# A nanobody interface on the GspE N-terminal domain

The target is a type II secretion system protein GspE N-terminal domain-containing protein from unclassified Candidatus Melainabacteria, and the sequence shown may be just one domain of it.

Target sequence: MTTKKYLLGEILISLGVLTEVQLNLALKKQEEMDAQGKEHKPIGQILLEHGFISPNDLIEAIKIQTKQKEPI

Starting nanobody (VHH): QVQLQESGGGLVQAGGSLRLSCAGSGRTSSIVITAWFRQAPGKEREFVSSIDWSDGSTVYRDSVKGRFTIARDNAANAVYLQMNSLKPEDTAVYYCAAILRGARENYWGQGTQVTVSS

Predicted structure:
Amino acid sequence: MTTKKYLLGEILISLGVLTEVQLNLALKKQEEMDAQGKEHKPIGQILLEHGFISPNDLIEAIKIQTKQKEPI
Amino acid sequence: QVQLQESGGGLVQAGGSLRLSCAGSGRTSSIVITAWFRQAPGKEREFVSSIDWSDGSTVYRDSVKGRFTIARDNAANAVYLQMNSLKPEDTAVYYCAAILRGARENYWGQGTQVTVSS
């Protein structure tokens, strides 16, 4: 990829509050829930519900993400 | 923290079964996910299965669906991986990992060898 909007999970890893294994397991759970036809949960909600990140961690990551403009 | 110990590995013929156990000690009440990974010689460690402690939901690598079953036994503070219809390509060292609420690192067992002969 030559241009990429950073995903929330990638930002959380870069902040040092989430490990790659934690993110990958949460993504697998999200994928399985979607495959079963359950209501889609955003990855940040799954991470919060499992206590992998704090609400403050999520807020900081969202601030970083929203400051990034999608390249044209 | 948490200490994990795998057991139940061994040598089995193709088509056979093994049951792996991942026994936890320490702050196990903080565990949110237990997962099995495996690593064959010369290959990268790969995900096998996981169980979510909050709702009991499970996830499987596609190549093991229908053959492997992960289950939790709260009374024994353990997670099991029942492996049926084993194939030579399942040969690997199997590791369990625990993901804890609020922790910034993962906890791993030492691994147990599974060897499937044709």

The site lies mostly on helices. Target Val21, Leu25 and Phe52 offer hydrophobic surface, bordered by polar Thr19, Gln22 and His50 and charged Lys28, Lys29 and Glu32. The nanobody meets it with all three CDR loops and with framework residues Phe37, Phe47 and Trp108.

All structures and outcomes here reflect how a computer model sees the interface, and none comes from an experiment. Each mutant is built on and compared with the incumbent, the best design so far. Mutations are always in the binder, and numbering runs sequentially along each chain instead of following an antibody scheme.

## CDR2 and CDR3 at the polar borders

D52S shortens a CDR2 aspartate that packs against target Lys29 and His50, forming a salt bridge with the first and a hydrogen bond with the second. The mutation is expected to reduce affinity sharply. The model cannot place this mutant reliably, so its contacts are unknown. Serine has neither the charge nor the reach of aspartate and probably cannot link the two target residues.

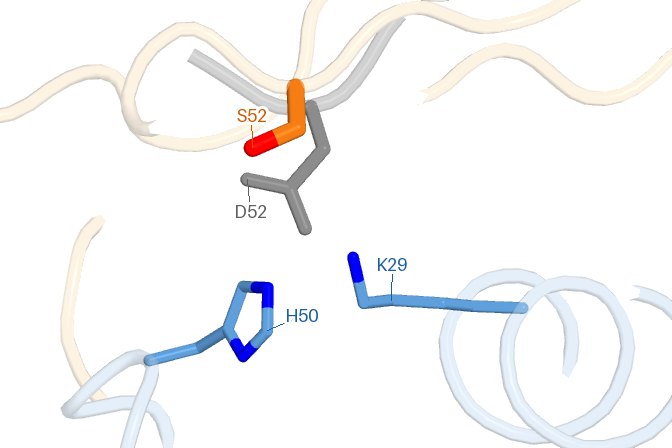
D52S overlaid on the incumbent's pose near target Lys29 and His50, with the old side chain gray, the new one orange and target residues blue. Throughout, dashed lines are the polar contacts of just the one model drawn; the discussion ignores those that don't recur across predictions.

S50A/L100V/G102A/R104W changes two loops. Binder Ser50 and Leu100 only graze target Leu25 and Phe52, respectively. Binder Gly102 makes a backbone-to-backbone hydrogen bond with target Gly51, while binder Arg104 rests on target Val17 and pairs with target Asp57. The mutant comes out far behind in the prediction, with no dependable binding geometry. Tryptophan cannot keep the salt bridge, but this result alone does not say which mutation matters.

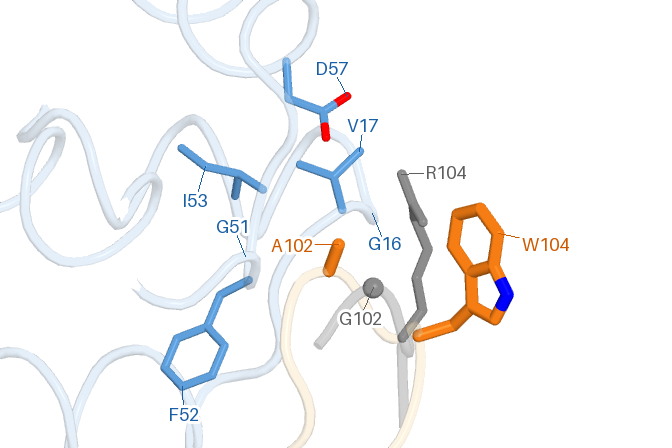
R104W and G102A overlaid on the incumbent's pose, with target Val17, Gly51, Phe52 and Asp57.

D52Q puts a longer, neutral amide in place of the aspartate that joins target Lys29 and His50. A large reduction in affinity is expected, and the docking is uncertain. Glutamine can still hydrogen bond, so together with the serine result this suggests that polarity is not enough. The position seems to need aspartate's charge, its exact length, or both.

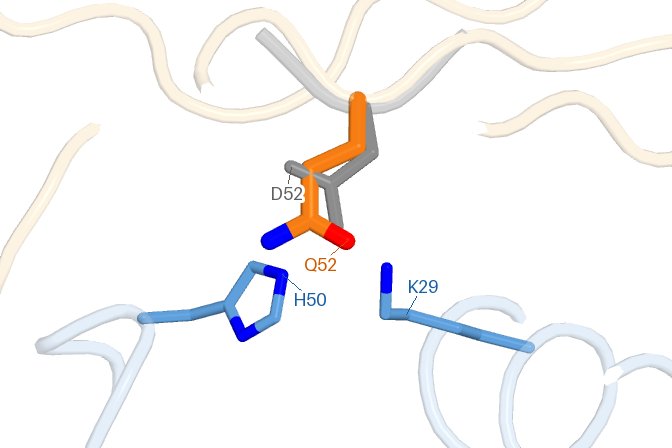
D52Q overlaid on the incumbent's pose beside target Lys29 and His50.

N106L replaces a CDR3 asparagine that hydrogen bonds to target Thr19 and lies against Thr19 and Val21. In the prediction it falls well behind, and no trustworthy complex emerges. Leucine is similar in size and might suit the valine, but it offers the threonine no hydrogen bond, which is the likely cost.

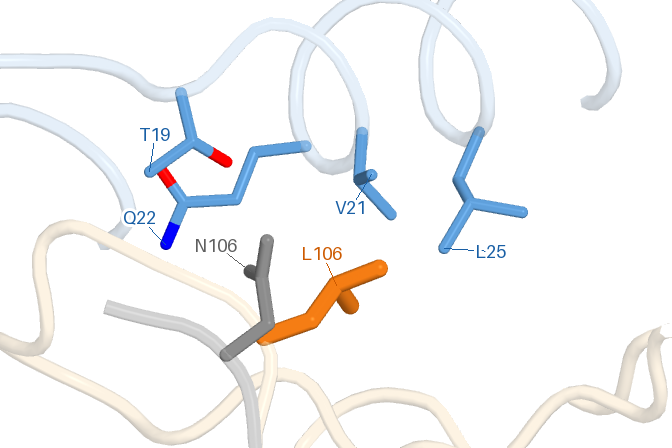
N106L overlaid on the incumbent's pose, with target Thr19, Val21, Gln22 and Leu25.

## Loop contacts around target Glu32, His50 and Gly51

In D55E/T58K/V59Y/L100S, binder Asp55 starts with a salt bridge to target Lys29, and binder Val59 sits on target Lys28 and Glu32. Binder Thr58 and Leu100 just brush target Glu32 and Phe52, respectively. The combination is expected to reduce affinity greatly and gives no reliable pose. Keeping the charge at 55 and offering the glutamate a lysine look reasonable on paper, but their effects cannot be separated from the others.

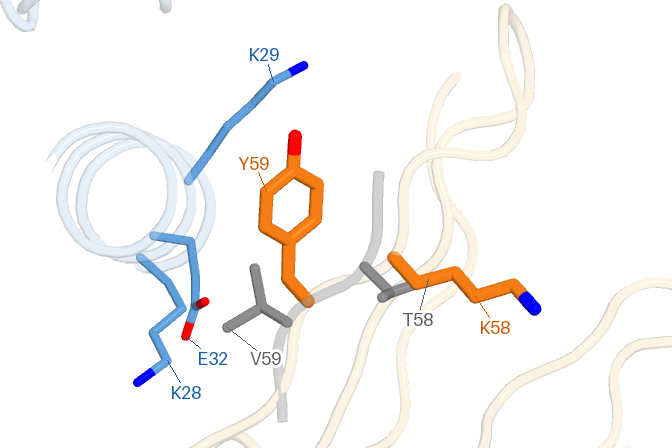
V59Y and T58K with target Lys28, Lys29 and Glu32.

G102A on its own adds a methyl group where the CDR3 backbone hydrogen bonds to the backbone of target Gly51. This mutant lands far behind in the prediction, its placement unresolved. Glycine permits close approaches and backbone angles that other residues disfavor, and the loop may depend on either. This mutation could be enough to account for the earlier combination that contains it.

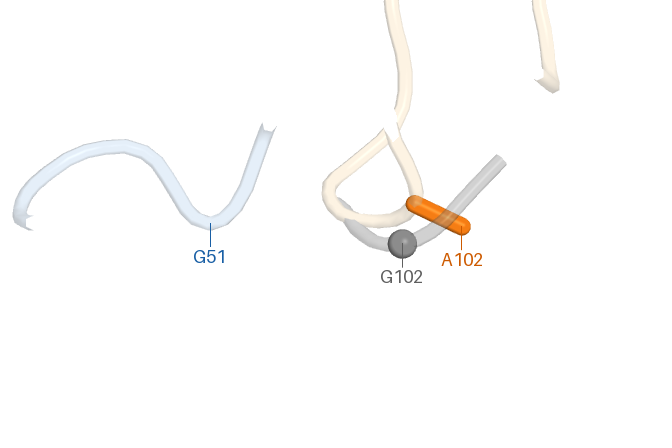
G102A overlaid on the incumbent's pose next to target Gly51.

S54G removes a CDR2 side chain that makes only glancing contact with target His50. Affinity is expected to be much reduced, and the model has little confidence in the complex. So faint a contact does not explain the result. One possibility is that glycine loosens the loop that presents binder Asp52 and Asp55.

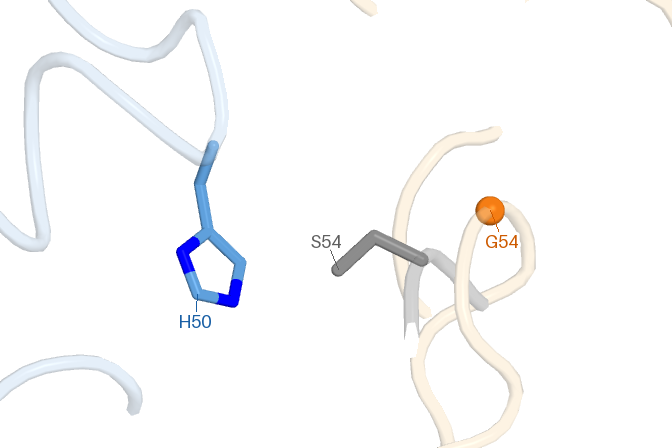
S54G near target His50.

V32I adds one carbon to a CDR1 valine that lies against target His50 and Phe52. The prediction puts it a long way behind, without a well-defined pose. Both side chains are hydrophobic and β-branched, so the likely problem is a lack of room.

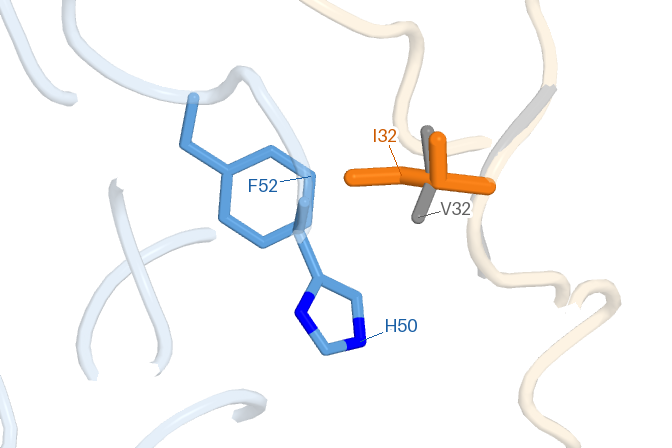
V32I overlaid on the incumbent's pose, with target His50 and Phe52.

V59Y, now tested alone, puts an aromatic ring where valine meets target Lys28 and Glu32. It is expected to reduce affinity steeply, and no credible arrangement is found. Tyrosine may be too bulky against this part of the helix, which could also explain the earlier combination that includes it.

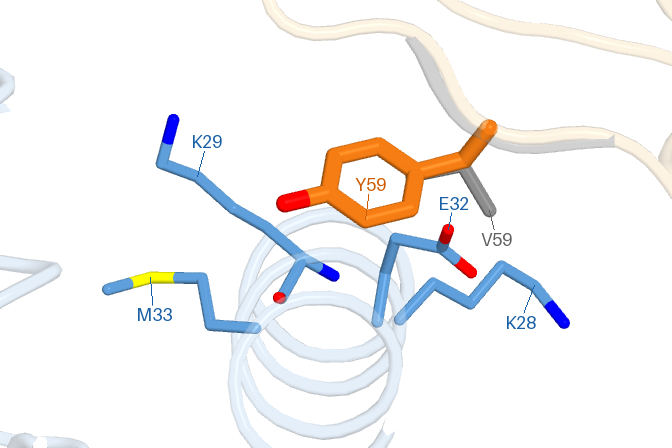
V59Y overlaid on the incumbent's pose, with target Lys28, Lys29, Glu32 and Met33.

## The CDR3 loop and its surroundings

R101P replaces an arginine that hydrogen bonds to the backbone of target Glu49 and lies along His50 and Gly51. The mutant comes out ahead in the prediction and becomes the incumbent. Proline keeps only the packing on target Gly51, and the loop's other contacts shift. The backbone hydrogen bond to target Gln22 passes from binder Ala103 to Gly102, and Ala103 takes over from Arg104 on target Val17. Binder Arg104 now meets target Thr19 and loses its salt bridge to target Asp57. Proline may steady a useful loop shape in this design, although the contacts show no obvious net gain.

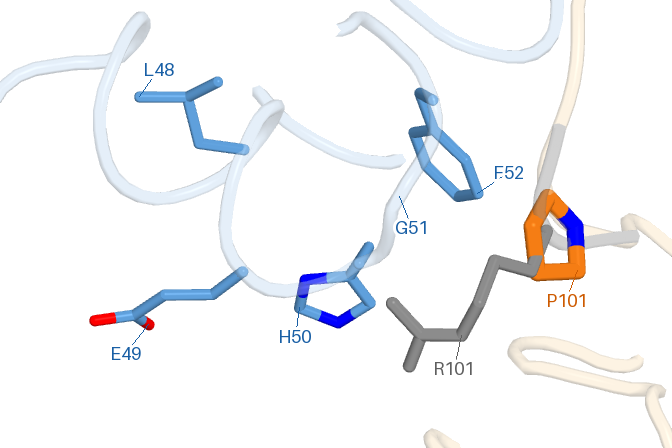
R101P with target Glu49, His50, Gly51 and Phe52.

I33Q/S57G/V59A/L100I involves all three loops. Binder Ile33 covers target Leu25, His50 and Phe52, and binder Ser57 hydrogen bonds to target Lys29. Binder Val59 lies on target Lys28 and Glu32, while binder Leu100 skims target Gln22 and Phe52. A major reduction in affinity is expected, with the pose left in doubt. A polar amide on hydrophobic surface and two trimmed CDR2 side chains are all plausible causes, and none is isolated.

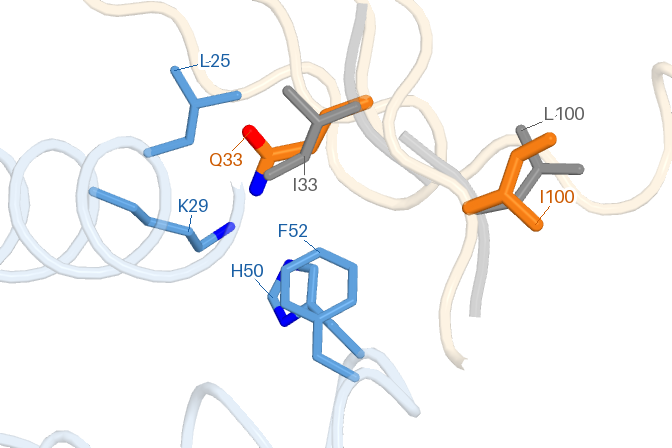
I33Q and L100I overlaid on the incumbent's pose, with target Leu25, Lys29, His50 and Phe52.

Before S50E/P101G/G102D/N106L, binder Ser50 is just within reach of target Leu25 and binder Pro101 rests on target Gly51. The backbone of binder Gly102 bonds to target Gln22 and Gly51, and binder Asn106 bonds to target Thr19 while touching Gln22. The mutant trails badly in the prediction and has no convincing pose. This agrees with the single mutations at 102 and 106, and says little about the other two positions.

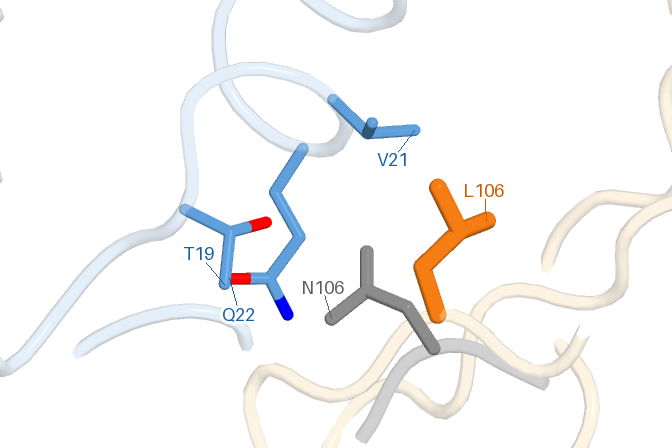
N106L overlaid on the incumbent's pose, with target Thr19, Val21 and Gln22.

## The helix face around target Lys29

S57F exchanges a CDR2 serine, hydrogen bonded to target Lys29, for an aromatic ring. It is expected to enhance affinity and is carried forward with Pro101. The ring spreads over target Lys29, Glu32, Met33, Gln36 and Lys38. Meanwhile binder Asp52 stops packing on target Lys29, and binder Arg104 leaves target Thr19. Methionine and the carbon stems of long polar side chains offer nonpolar surface, and covering it probably outweighs the lost hydrogen bond.

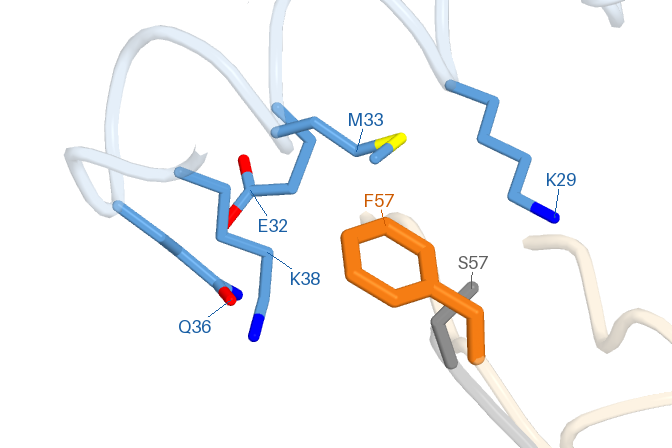
S57F with target Lys29, Glu32, Met33, Gln36 and Lys38.

I33Y enlarges the CDR1 residue that sits on target Leu25, His50 and Phe52. The prediction places this mutant ahead, making it the new incumbent. Tyrosine retains those contacts, reaches target Ala26 and Lys29, and hydrogen bonds to His50. Binder Asp52 also regains its packing on target Lys29. The ring seems to fill available space while the hydroxyl finds a polar partner.

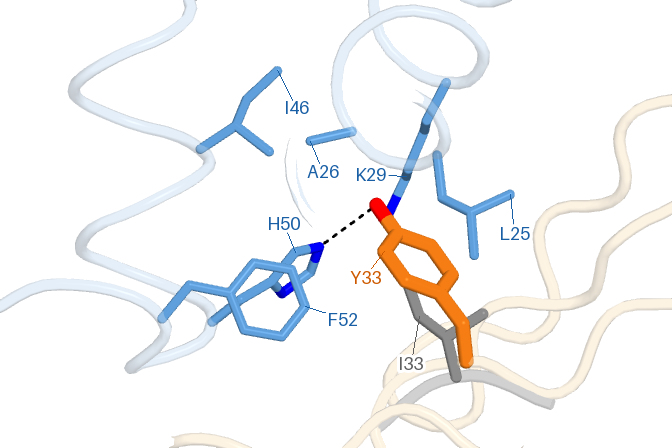
I33Y with target Leu25, Ala26, Lys29, His50 and Phe52.

## The hydrophobic center and its rim

P101R restores arginine where proline contacts target Gly51. Predicted affinity is essentially unchanged, so the incumbent keeps its proline. The arginine only grazes target His50 and Gly51. Binder Arg104 returns to target Thr19, binder Ala103 leaves target Val17, and binder Leu100 loses a backbone hydrogen bond to target Gln22. Proline's earlier advantage apparently depends on the rest of the design.

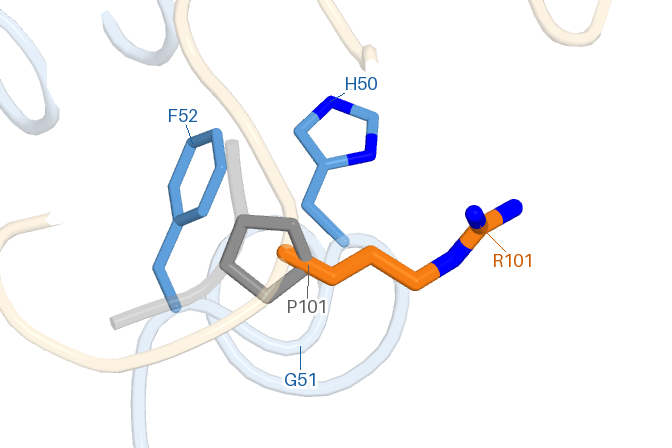
P101R with target His50, Gly51 and Phe52.

F57V/I99L/P101R/N106D alters CDR2 and CDR3 together. Binder Phe57 spans target residues from Lys29 to Lys38, and binder Ile99 lies on target Val21, Gln22, Leu25 and Phe52. Binder Pro101 touches target Gly51, and binder Asn106 bonds to target Thr19 while packing on Thr19 and Val21. The combination is expected to enhance affinity, and all four mutations pass into the incumbent.

Binder Val57 keeps only target Lys29 and Met33, while Leu99 and Asp106 preserve their predecessors' contacts. Binder Arg101 now packs on target His50 and hydrogen bonds to the backbone of Glu49 and His50. Target Gln22 bonds to the backbone of binder Ala103 instead of Leu100 and Gly102, and a salt bridge from binder Lys65 to target Glu32 disappears. A better-seated CDR3 may be responsible, but no single mutation can take the credit.

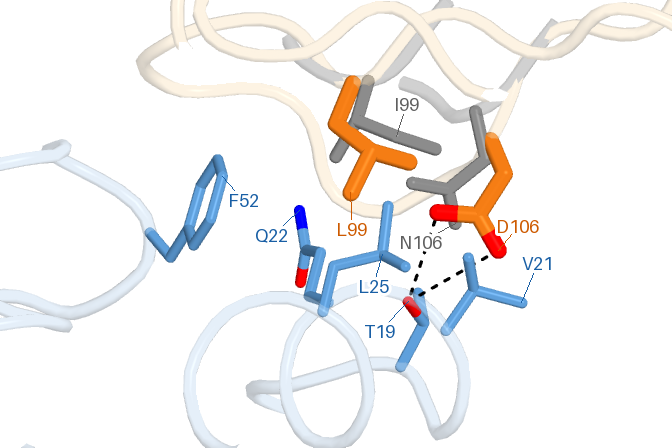
I99L and N106D with target Thr19, Val21, Gln22, Leu25 and Phe52.

S50W places a large ring where a CDR2 serine scarcely reaches target Leu25. It comes out behind in the prediction, and the incumbent stands. Tryptophan does pack on target Leu25, Lys28 and Lys29. However, binder Tyr33 loses target Lys29, binder Ala35 loses target Leu25, and binder Asp52 loses its hydrogen bond to target His50. The new bulk seems to make its contacts by displacing its neighbors.

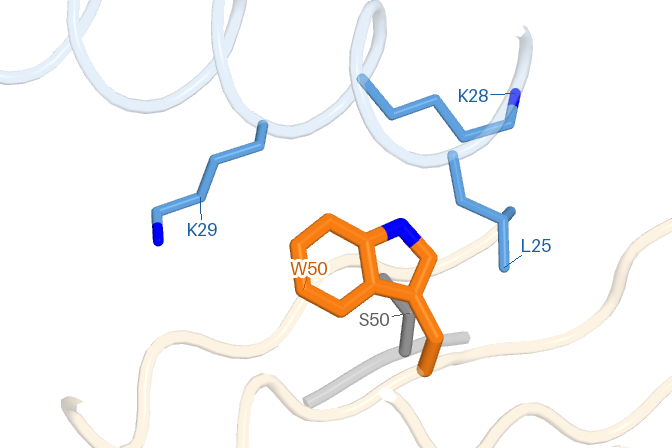
S50W with target Leu25, Lys28 and Lys29.

## What the site asks of a binder

The best design overall carries I33Y/S57V/I99L/N106D relative to the start, with position 101 back at arginine. It comes out far ahead of the starting nanobody in the prediction, and its interface is modelled with confidence.

Final sequence: QVQLQESGGGLVQAGGSLRLSCAGSGRTSSIVYTAWFRQAPGKEREFVSSIDWSDGVTVYRDSVKGRFTIARDNAANAVYLQMNSLKPEDTAVYYCAALLRGAREDYWGQGTQVTVSS

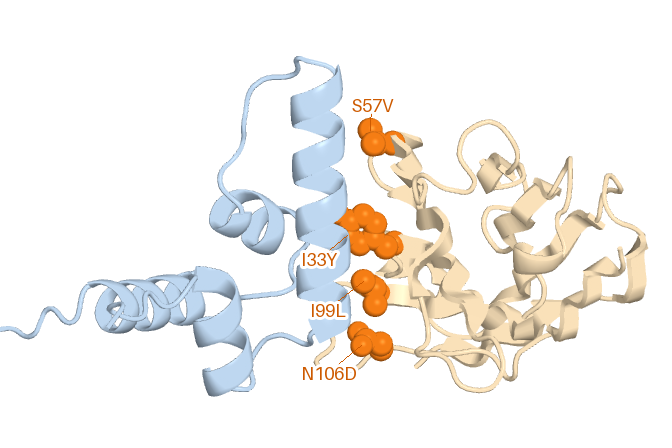
The whole final complex, with the target pale blue, the binder pale orange and the side chains that differ from the start as orange spheres.

The predictions favor closely fitted cover over target Val21, Leu25 and Phe52. On the binder, that means valine at 32, tyrosine at 33 and leucine or isoleucine at 99, supported by Ala35, Phe37 and Phe47. Binder position 57 does well with a hydrophobic side chain on target Lys29 and Met33, and both phenylalanine and valine appear in improved designs.

Around the rim, the favored binder residues are aspartate at 52 for target Lys29 and His50, glycine at 102 against target Gly51, and asparagine or aspartate at 106 to hydrogen bond with target Thr19. Binder Asp55 supplies a second salt bridge to target Lys29, though it is never tested alone. Position 101 accepts proline or arginine, depending on context.

The predictions argue against neutralizing binder Asp52, adding a side chain at 102, putting leucine at 106 or glycine at 54, and adding bulk at 32, 50 or 59. Larger side chains are favored only where they can reach more of the target while leaving the surrounding interactions largely intact.